# A minibinder against a GlcG-related protein

The starting design was a 70-residue minibinder that laid a four-stranded sheet against a GlcG-related protein from Pseudomonadota, annotated under adenosylcobalamin biosynthesis.

Target sequence: MLKQSLKSLLVASGLVVAMAPVANAQSLTVDVPRLTLEVNNKIAMETIKACEAKGIPVSVTVVDRNGIIMVQMRDSMAPPVSLPISQKKAYTAVMFNANGSQLVSQAAGALPTLGEGLAFMAGSVTISAGGRLFGAVGVSGAPGGDIDEECAVAGVEAVQMDLEMM

Starting binder sequence: SFDAALAFLRESAERDQASEDADPENDAYLFVFEFELPDGRILYVHVELYRTGGDDEFVVRVSSNIPANQ

Co-folded model of the target and the binder:
Amino acid sequence: MLKQSLKSLLVASGLVVAMAPVANAQSLTVDVPRLTLEVNNKIAMETIKACEAKGIPVSVTVVDRNGIIMVQMRDSMAPPVSLPISQKKAYTAVMFNANGSQLVSQAAGALPTLGEGLAFMAGSVTISAGGRLFGAVGVSGAPGGDIDEECAVAGVEAVQMDLEMM
Amino acid sequence: SFDAALAFLRESAERDQASEDADPENDAYLFVFEFELPDGRILYVHVELYRTGGDDEFVVRVSSNIPANQ
């Protein structure tokens, strides 16, 4: 009687132990998805195409979530100085998780005096989907940062549906 | 001098409502002027200013781009 009851209790306890492995899902690491080079390249190319459709040769930089360059493109007729400027715009957008037009007010503050690869001007757009920031695209060469930013919006919009359906 | 060239281009940009993209860390500046031609086409003029050395060693480069006729 007692030995049989003890064996039955151990079998019931085995089902309860199966719930314990859920705690091992809290690892010391996290997974960080990154957009493929192909997606980043398409964003850059569609951005340049959008400005070309306006008759405007520009430079474009796409950065990842860490602000590291994924793609740089200079339209053949775009001025060479526009390339590093496009990079600084993209870097600033991803670092502050905001489009360049939303950061223009910071140009009057202390942040530009740091001189550390930042550009607080319009002409960059964050790449986001599903509540996740993947990077940013920056543009220089249009006759206004707002026009640069319109081109960047078009580039991101070219992939936005695919990003949201991942 | 570089500073005099920058001041001149900024004054010209204000007068003609041109844009400025600044990279002061590299002493490099891009101005974009927009002019309407008599036939209605838009002429975009890029003016780059960047330092190559001391105060008297800099470049002003002018390039223009006209959209193709349709």
């Amino acid at each position: 009687m007692l030995k049989q009851s003890l064996k039955s209790l151990l079998v019931a306890s085995g089902l309860v132990v199966a719930m314990a492995p859920v705690a091992n899902a809290q690892s010391l690491t996290v997974d960080v998805p990154r957009l493929t080079l192909e997606v980043n390249n398409k964003i850059a190319m569609e951005t340049i195409k959008a400005c070309e459709a306006k008759g405007i040769p520009v430079s474009v930089t796409v950065v990842d979530r860490n602000g590291i360059i994924m793609v740089q493109m200079r339209d053949s007729m775009a001025p060479p100085v526009s390339l590093p400027i496009s990079q600084k715009k993209a870097y600033t957008a991803v670092m502050f998780n905001a489009n360049g037009s939303q950061l223009v007010s910071q140009a009057a503050g202390a942040l530009p005096t740091l001189g550390e690869g930042l550009a607080f001007m319009a002409g960059s757009v964050t790449i986001s989907a599903g509540g996740r920031l993947f990077g940013a695209v920056g543009v220089s060469g249009a006759p206004g940062g707002d026009i640069d930013e319109e081109c960047a919006v078009a580039g991101v919009e070219a992939v936005q549906m695919d990003l949201e359906m991942m | 001098s570089f500073d005099a060239a920058l001041a001149f281009l900024r004054e010209s940009a204000e007068r003609d409502q041109a844009s400025e993209d600044a990279d002061p860390e590299n002493d490099a500046y891009l101005f974009v002027f927009e002019f309407e031609l008599p036939d209605g086409r838009i002429l975009y003029v890029h003016v780059e200013l960047y330092r190559t050395g001391g105060d008297d060693e800099f470049v002003v480069r002018v390039s223009s781009n006209i959209p193709a006729n349709q």

The middle of the sheet covered a largely nonpolar patch, with binder L30, V32, H46 and E48 spread over target P57, P79, V81, A142 and P143. On one side, binder D21 formed a salt bridge with target K89, and binder D23 and E25 paired with target K88. On the other, binder Y44, N65 and P67 rested on the target loop from G55 to P57.

All structures and outcomes here were computed with a model, not measured. Swaps always name binder residues, and each design was built from the best design so far and ranked against it on predicted binding.

## The edge beside the target's G55 loop

N65L+P67Q ranked worse than the start. On binder strand 4, leucine lay against target P57 as asparagine had. Just beyond it, glutamine kept the proline's contact with target G55 and added a hydrogen bond to the backbone of target K54. However, binder H46 lost its hold on target P57 and G141, and binder A28 left target V81, which may have outweighed the new bond.

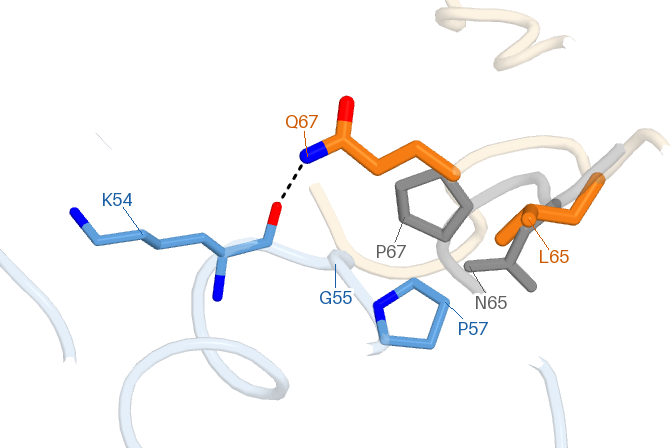
N65L+P67Q beside target K54, G55 and P57, with old side chains in gray, new ones in orange and target residues in blue. Only one of the repeated predictions is pictured each time, with dashes for its possible hydrogen bonds; the description keeps to bonds found in a majority of the models.

Y44L+P67Q ranked better and became the best design so far. Binder Q67 again bonded to the backbone of target K54. On strand 3, leucine gave up the tyrosine's contact with target G55 but kept I56 and P143, and binder E34 now reached P143 too. The smaller side chain may have let the sheet settle against that proline, although neither swap was tested alone.

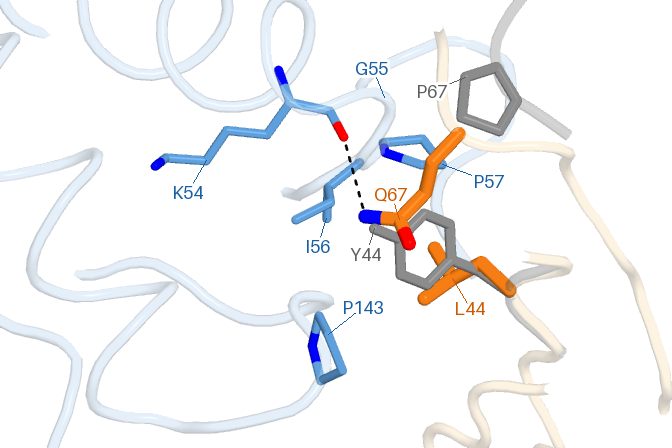
Y44L+P67Q with target K54, G55, I56, P57 and P143.

## The sheet face and the acidic loop

With A22L+L30F, the design ranked far worse and had no reliable predicted placement. Binder A22 had only grazed target M121, whereas binder L30 had sat centrally on strand 2, against target P79 and V81. A rigid phenyl ring may have fitted poorly in the space the leucine filled.

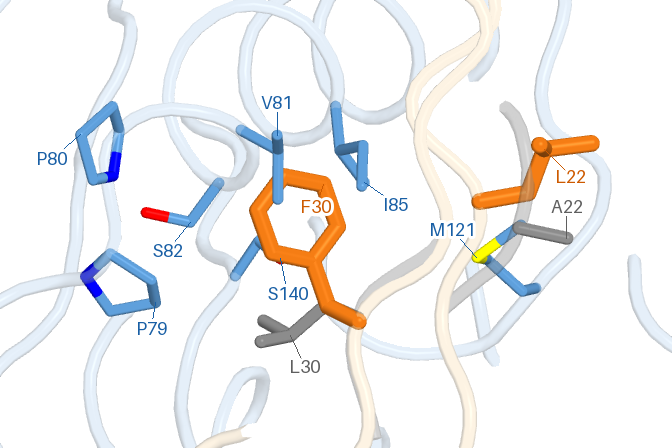
A22L+L30F overlaid on the earlier design's pose, near target P79, V81, I85 and M121.

H46Q+N65I also ranked far worse. At binder position 46, glutamine still touched target P79, but lost P57 and traded the backbone hydrogen bond to target G141 for one to M77. Binder I65 met target P57 and M77, while binder S19 lost its bond to target G144. A flexible amide was plausibly a poorer partner than a flat ring for the two prolines.

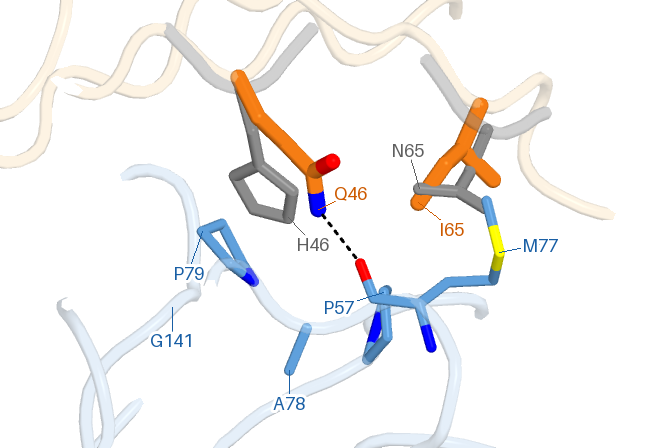
H46Q+N65I among target P57, M77, P79 and G141.

S19P+E25V ranked far worse, leaving the model unsure where the binder sat. Binder S19 had touched target P143 and bonded to the G144 backbone. Binder E25 had paired with target K88 and bonded to the G117 backbone. Both polar side chains were now gone, and proline, which lacks a backbone NH, may also have disturbed strand 1.

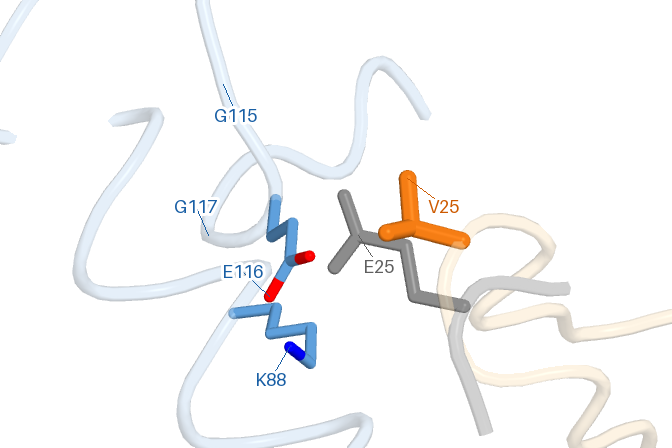
E25V near target K88, E116 and G117.

The next design, N26T+L30V, ranked far worse and likewise lacked a dependable pose. Binder N26 had only brushed target K88, though asparagine can help a loop turn. Valine at binder position 30 was shorter than leucine and may have fallen short of target P79 and V81.

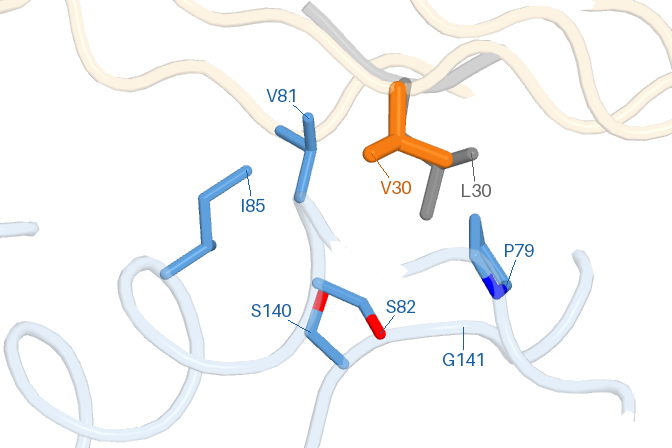
L30V facing target P79, V81, S82 and I85.

A28L+H46F+N65L ranked better, and all three swaps were carried forward. Binder position 28 moved its contact from target V81 to P84. Binder F46 still spanned target P57 and P79, without the histidine's bond to G141, and binder L65 stayed on P57. Aromatic faces pack well against proline rings, so better nonpolar coverage may have offset this lost bond and that between binder S19 and target G144. The credit belonged to the group, which included a swap, N65L, that had earlier been part of a worse design.

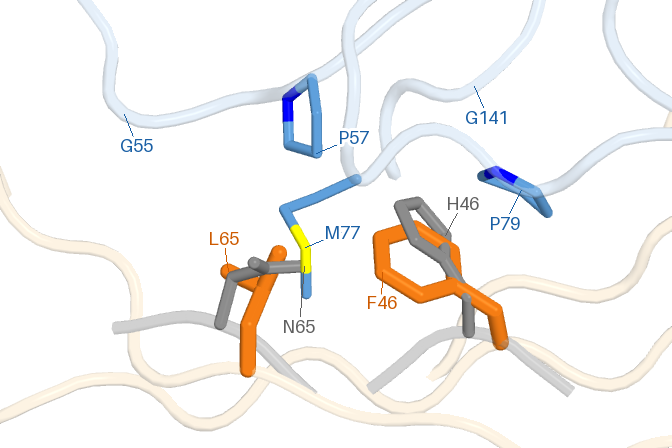
H46F+N65L with target G55, P57, M77, P79 and G141.

## The margins of the contact surface

F35K+L43R ranked better and was adopted as the best design so far. Neither binder position, on strands 2 and 3, touched the target consistently before or after, though binder S19 gained a hydrogen bond to the backbone of target A142. Direct contacts did not explain the result. Replacing two hydrophobic side chains with positive ones may have helped this acidic binder indirectly, through its fold or overall charge.

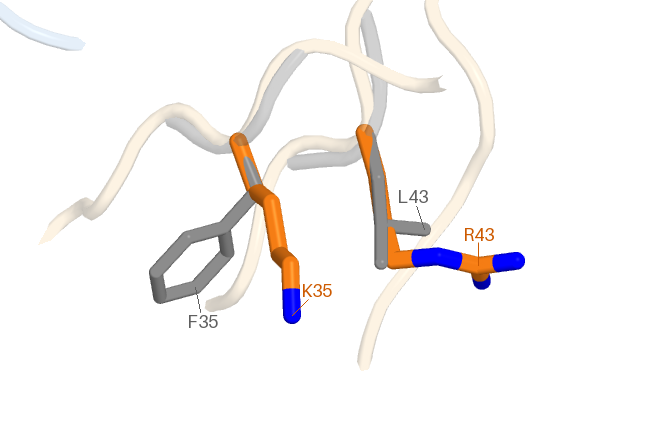
F35K+L43R, with no target residue near enough to be drawn.

N26V+Y29D ranked far worse, and no convincing complex was predicted. Binder N26 had been only just within reach of target K88, and binder Y29 of target V81 and I85. Such light contacts hardly accounted for the drop. Valine is awkward in many turns and aspartate is a poor strand former, so the binder's own shape may have suffered.

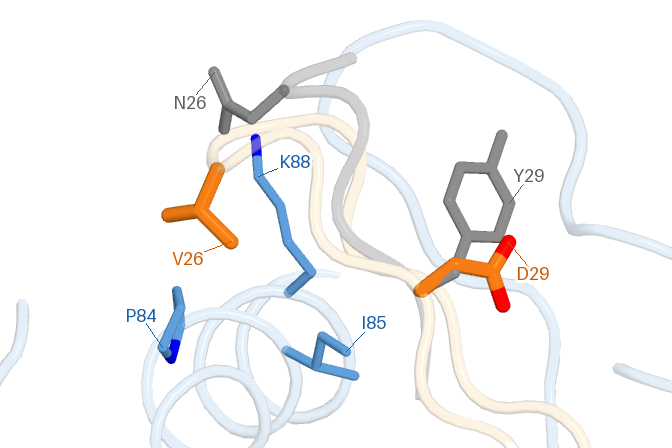
N26V+Y29D superimposed on the earlier design's pose, beside target P84, I85 and K88.

## Around target V81 and K88

L30M+E48V+A68L ranked far worse. Binder M30 retained target P79 and V81 but lost S82, which the leucine had by then reached. Binder V48 touched only target V81, giving up P79 and the glutamate's hydrogen bond to the V81 backbone. Binder L68 remained peripheral, and binder F46 came away from target P57. Together these changes suggested a looser fit at the center.

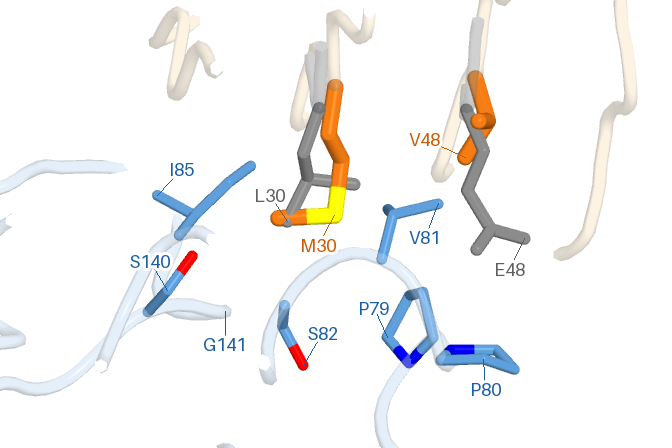
L30M+E48V against target P79, V81 and S82.

E34R+E48Q left the ranking about the same and was not kept. Binder R34 leaned on target P143 as the glutamate had, despite the opposite charge. Binder Q48 preserved the contacts with target P79 and V81, including the backbone bond. Position 48 therefore seemed to depend more on length and hydrogen bonding than on negative charge.

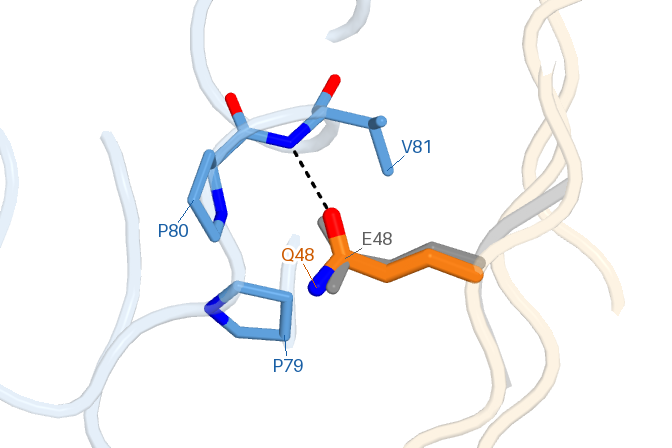
E48Q next to target P79, P80 and V81.

For F46Q+E48L+Q67Y the ranking was far worse, with the binder's position unresolved. The swaps removed the binder's ring over target P57 and P79, along with the side chains at the backbone bonds to target V81 and K54. Any of these losses could have mattered, although glutamine at binder position 46 had now appeared in two large drops.

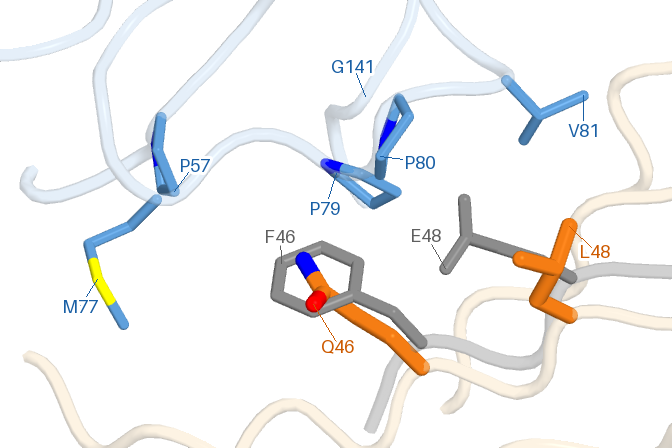
F46Q+E48L near target P57, P79, V81 and G141.

R10K+D23Q ranked far worse. Binder position 10, in the helix, had no lasting target contact with either side chain. At binder position 23, the aspartate's salt bridge with target K88 gave way to a hydrogen bond from glutamine to the backbone of target P84. Losing a negative charge beside the lysine was a plausible cause, but an effect on the helix could not be excluded.

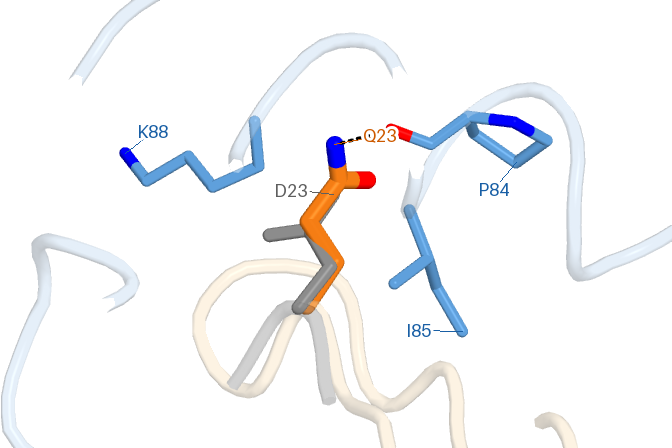
D23Q beside target P84, I85 and K88.

P24T+N26E+E48W ranked far worse as well. In the binder loop, T24 skimmed target E116 and G117, and E26 made no consistent contact. Binder W48 spread over target P79, P80 and V81 but made no backbone bond. Binder S19 also left target P143, and binder E25 lost its bond to target G117. Extra bulk apparently did not make up for the lost bond or the altered loop.

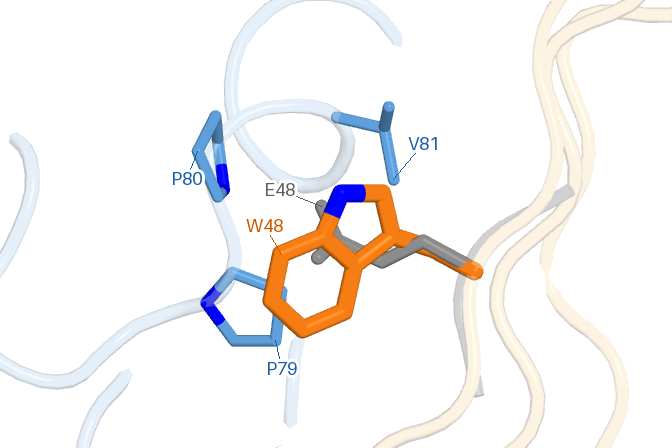
E48W over target P79, P80 and V81.

## Strand 1 and the flanking loops

A22M+Y29V ranked about level with the best design so far, which stayed in place. Both binder positions remained marginal, with M22 near target I85, A119 and M121, and V29 near target V81 and I85. Binder L28 gained target I85, while binder D23 lost its salt bridge with target K88. That bridge was thus apparently dispensable here, with the aspartate itself still present.

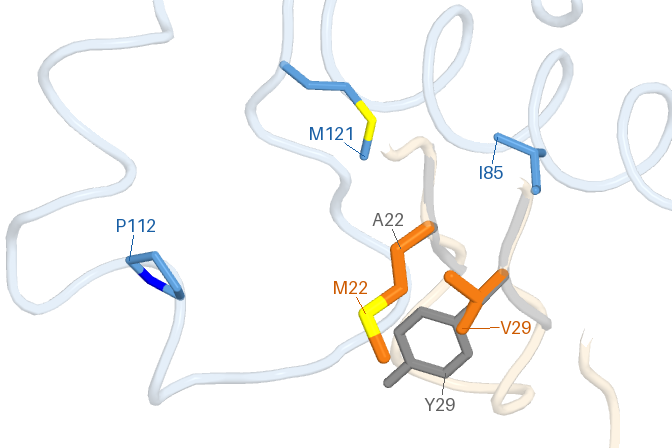
A22M+Y29V near target I85, P112 and M121.

E25S+F46V+E48Q ranked far worse and yielded no trustworthy binding geometry. Since E48Q had been tolerated earlier, the other two swaps were likelier causes. Serine at binder position 25 could not form the salt bridge with target K88, and valine at 46 was probably too small to span target P57 and P79.

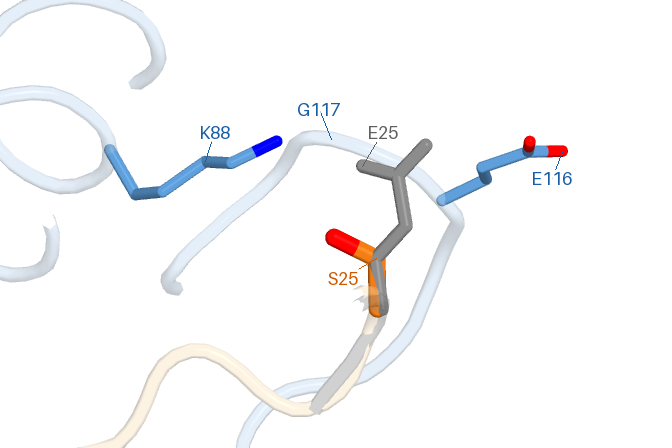
E25S placed on the earlier design's pose, with target K88, E116 and G117.

P24K+A68Q made little difference to the ranking and was set aside. Binder position 24 stayed clear of the target, and Q68 brushed target K54 and G55 as alanine had. Binder D23 regained target I85, while the bonds from binder S19 to target A142 and from binder E25 to target G117 disappeared. Neither bond seemed essential.

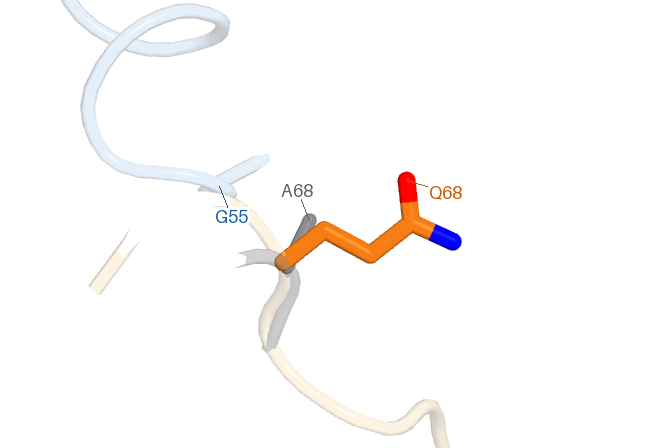
A68Q next to target G55.

S19E+A22S ranked far worse, and the model could not place the binder with confidence. Binder S19 had nestled against target P143 and the A142 backbone, where a longer, charged glutamate may not have fitted. Binder A22 had made only glancing contacts, though serine added polarity near target I85 and M121.

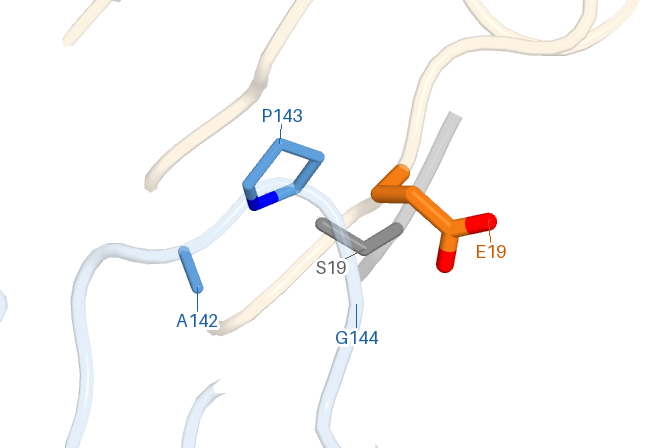
S19E by target A142, P143 and G144.

S19T+V32I+E48R ranked far worse, again without a settled pose. Threonine and isoleucine each added a carbon where binder S19 and V32 had met target A142 and P143. Arginine put a long, positive side chain where binder E48 had bonded to target V81. Crowding was a reasonable explanation, but no single swap could be blamed.

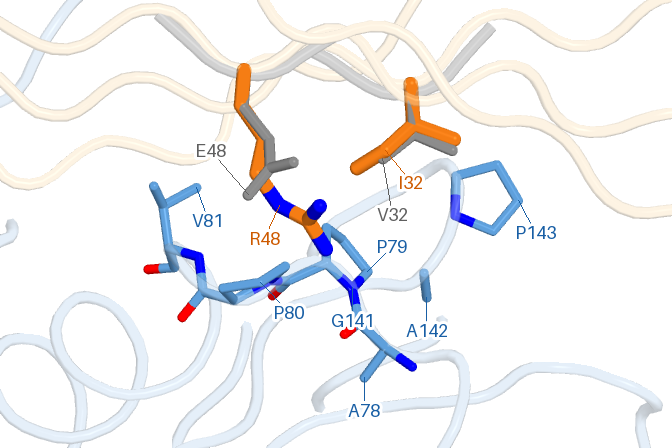
V32I+E48R overlaid on the earlier design's pose, with target P79, V81, A142 and P143.

## What the target favors

The best design overall carried A28L+F35K+L43R+Y44L+H46F+N65L+P67Q. It ranked far better than the start, and its interface was predicted with confidence.

Final binder sequence: SFDAALAFLRESAERDQASEDADPENDLYLFVFEKELPDGRIRLVFVELYRTGGDDEFVVRVSSLIQANQ

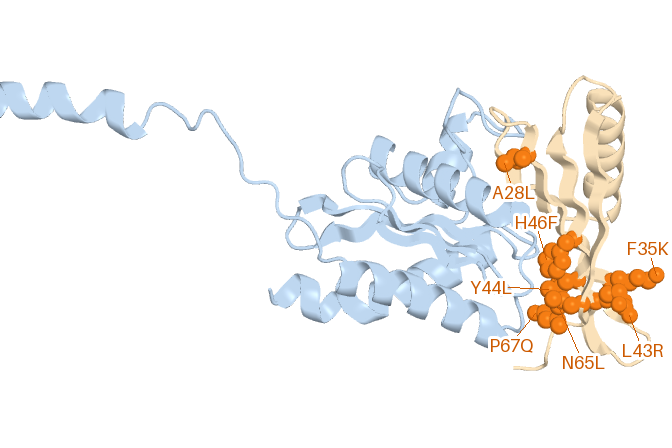
The final complex, with the target in pale blue, the binder in pale orange and side chains that differ from the start as orange spheres.

Because swaps always came in groups, preferences at single positions remained inferences. The predictions favored a closely fitted nonpolar center: a ring at binder position 46 across target P57 and P79, and leucine at 30 against target P79, V81 and S82. Around it, binder leucines at 28, 44 and 65 covered target P84, P143 and P57, and binder V32 met target A142 and P143.

Polar side chains were favored where the target offered backbone or charge. These were glutamate or glutamine at binder position 48 for target V81, a small serine at 19 beside target A142, and glutamine at 67 for target K54. Acidic binder D23 and E25 faced target K88, while binder D21, which was never varied, paired with target K89. Off the interface, the predictions favored lysine and arginine together at binder positions 35 and 43.

The changes to avoid, judging by the predictions, were replacing binder S19 or L30, removing the ring at 46, putting a nonpolar or positive side chain at 48, and neutralizing D23 or E25. Every design that replaced binder N26 also ranked far worse, so even a residue with little target contact may have helped hold the interface in shape.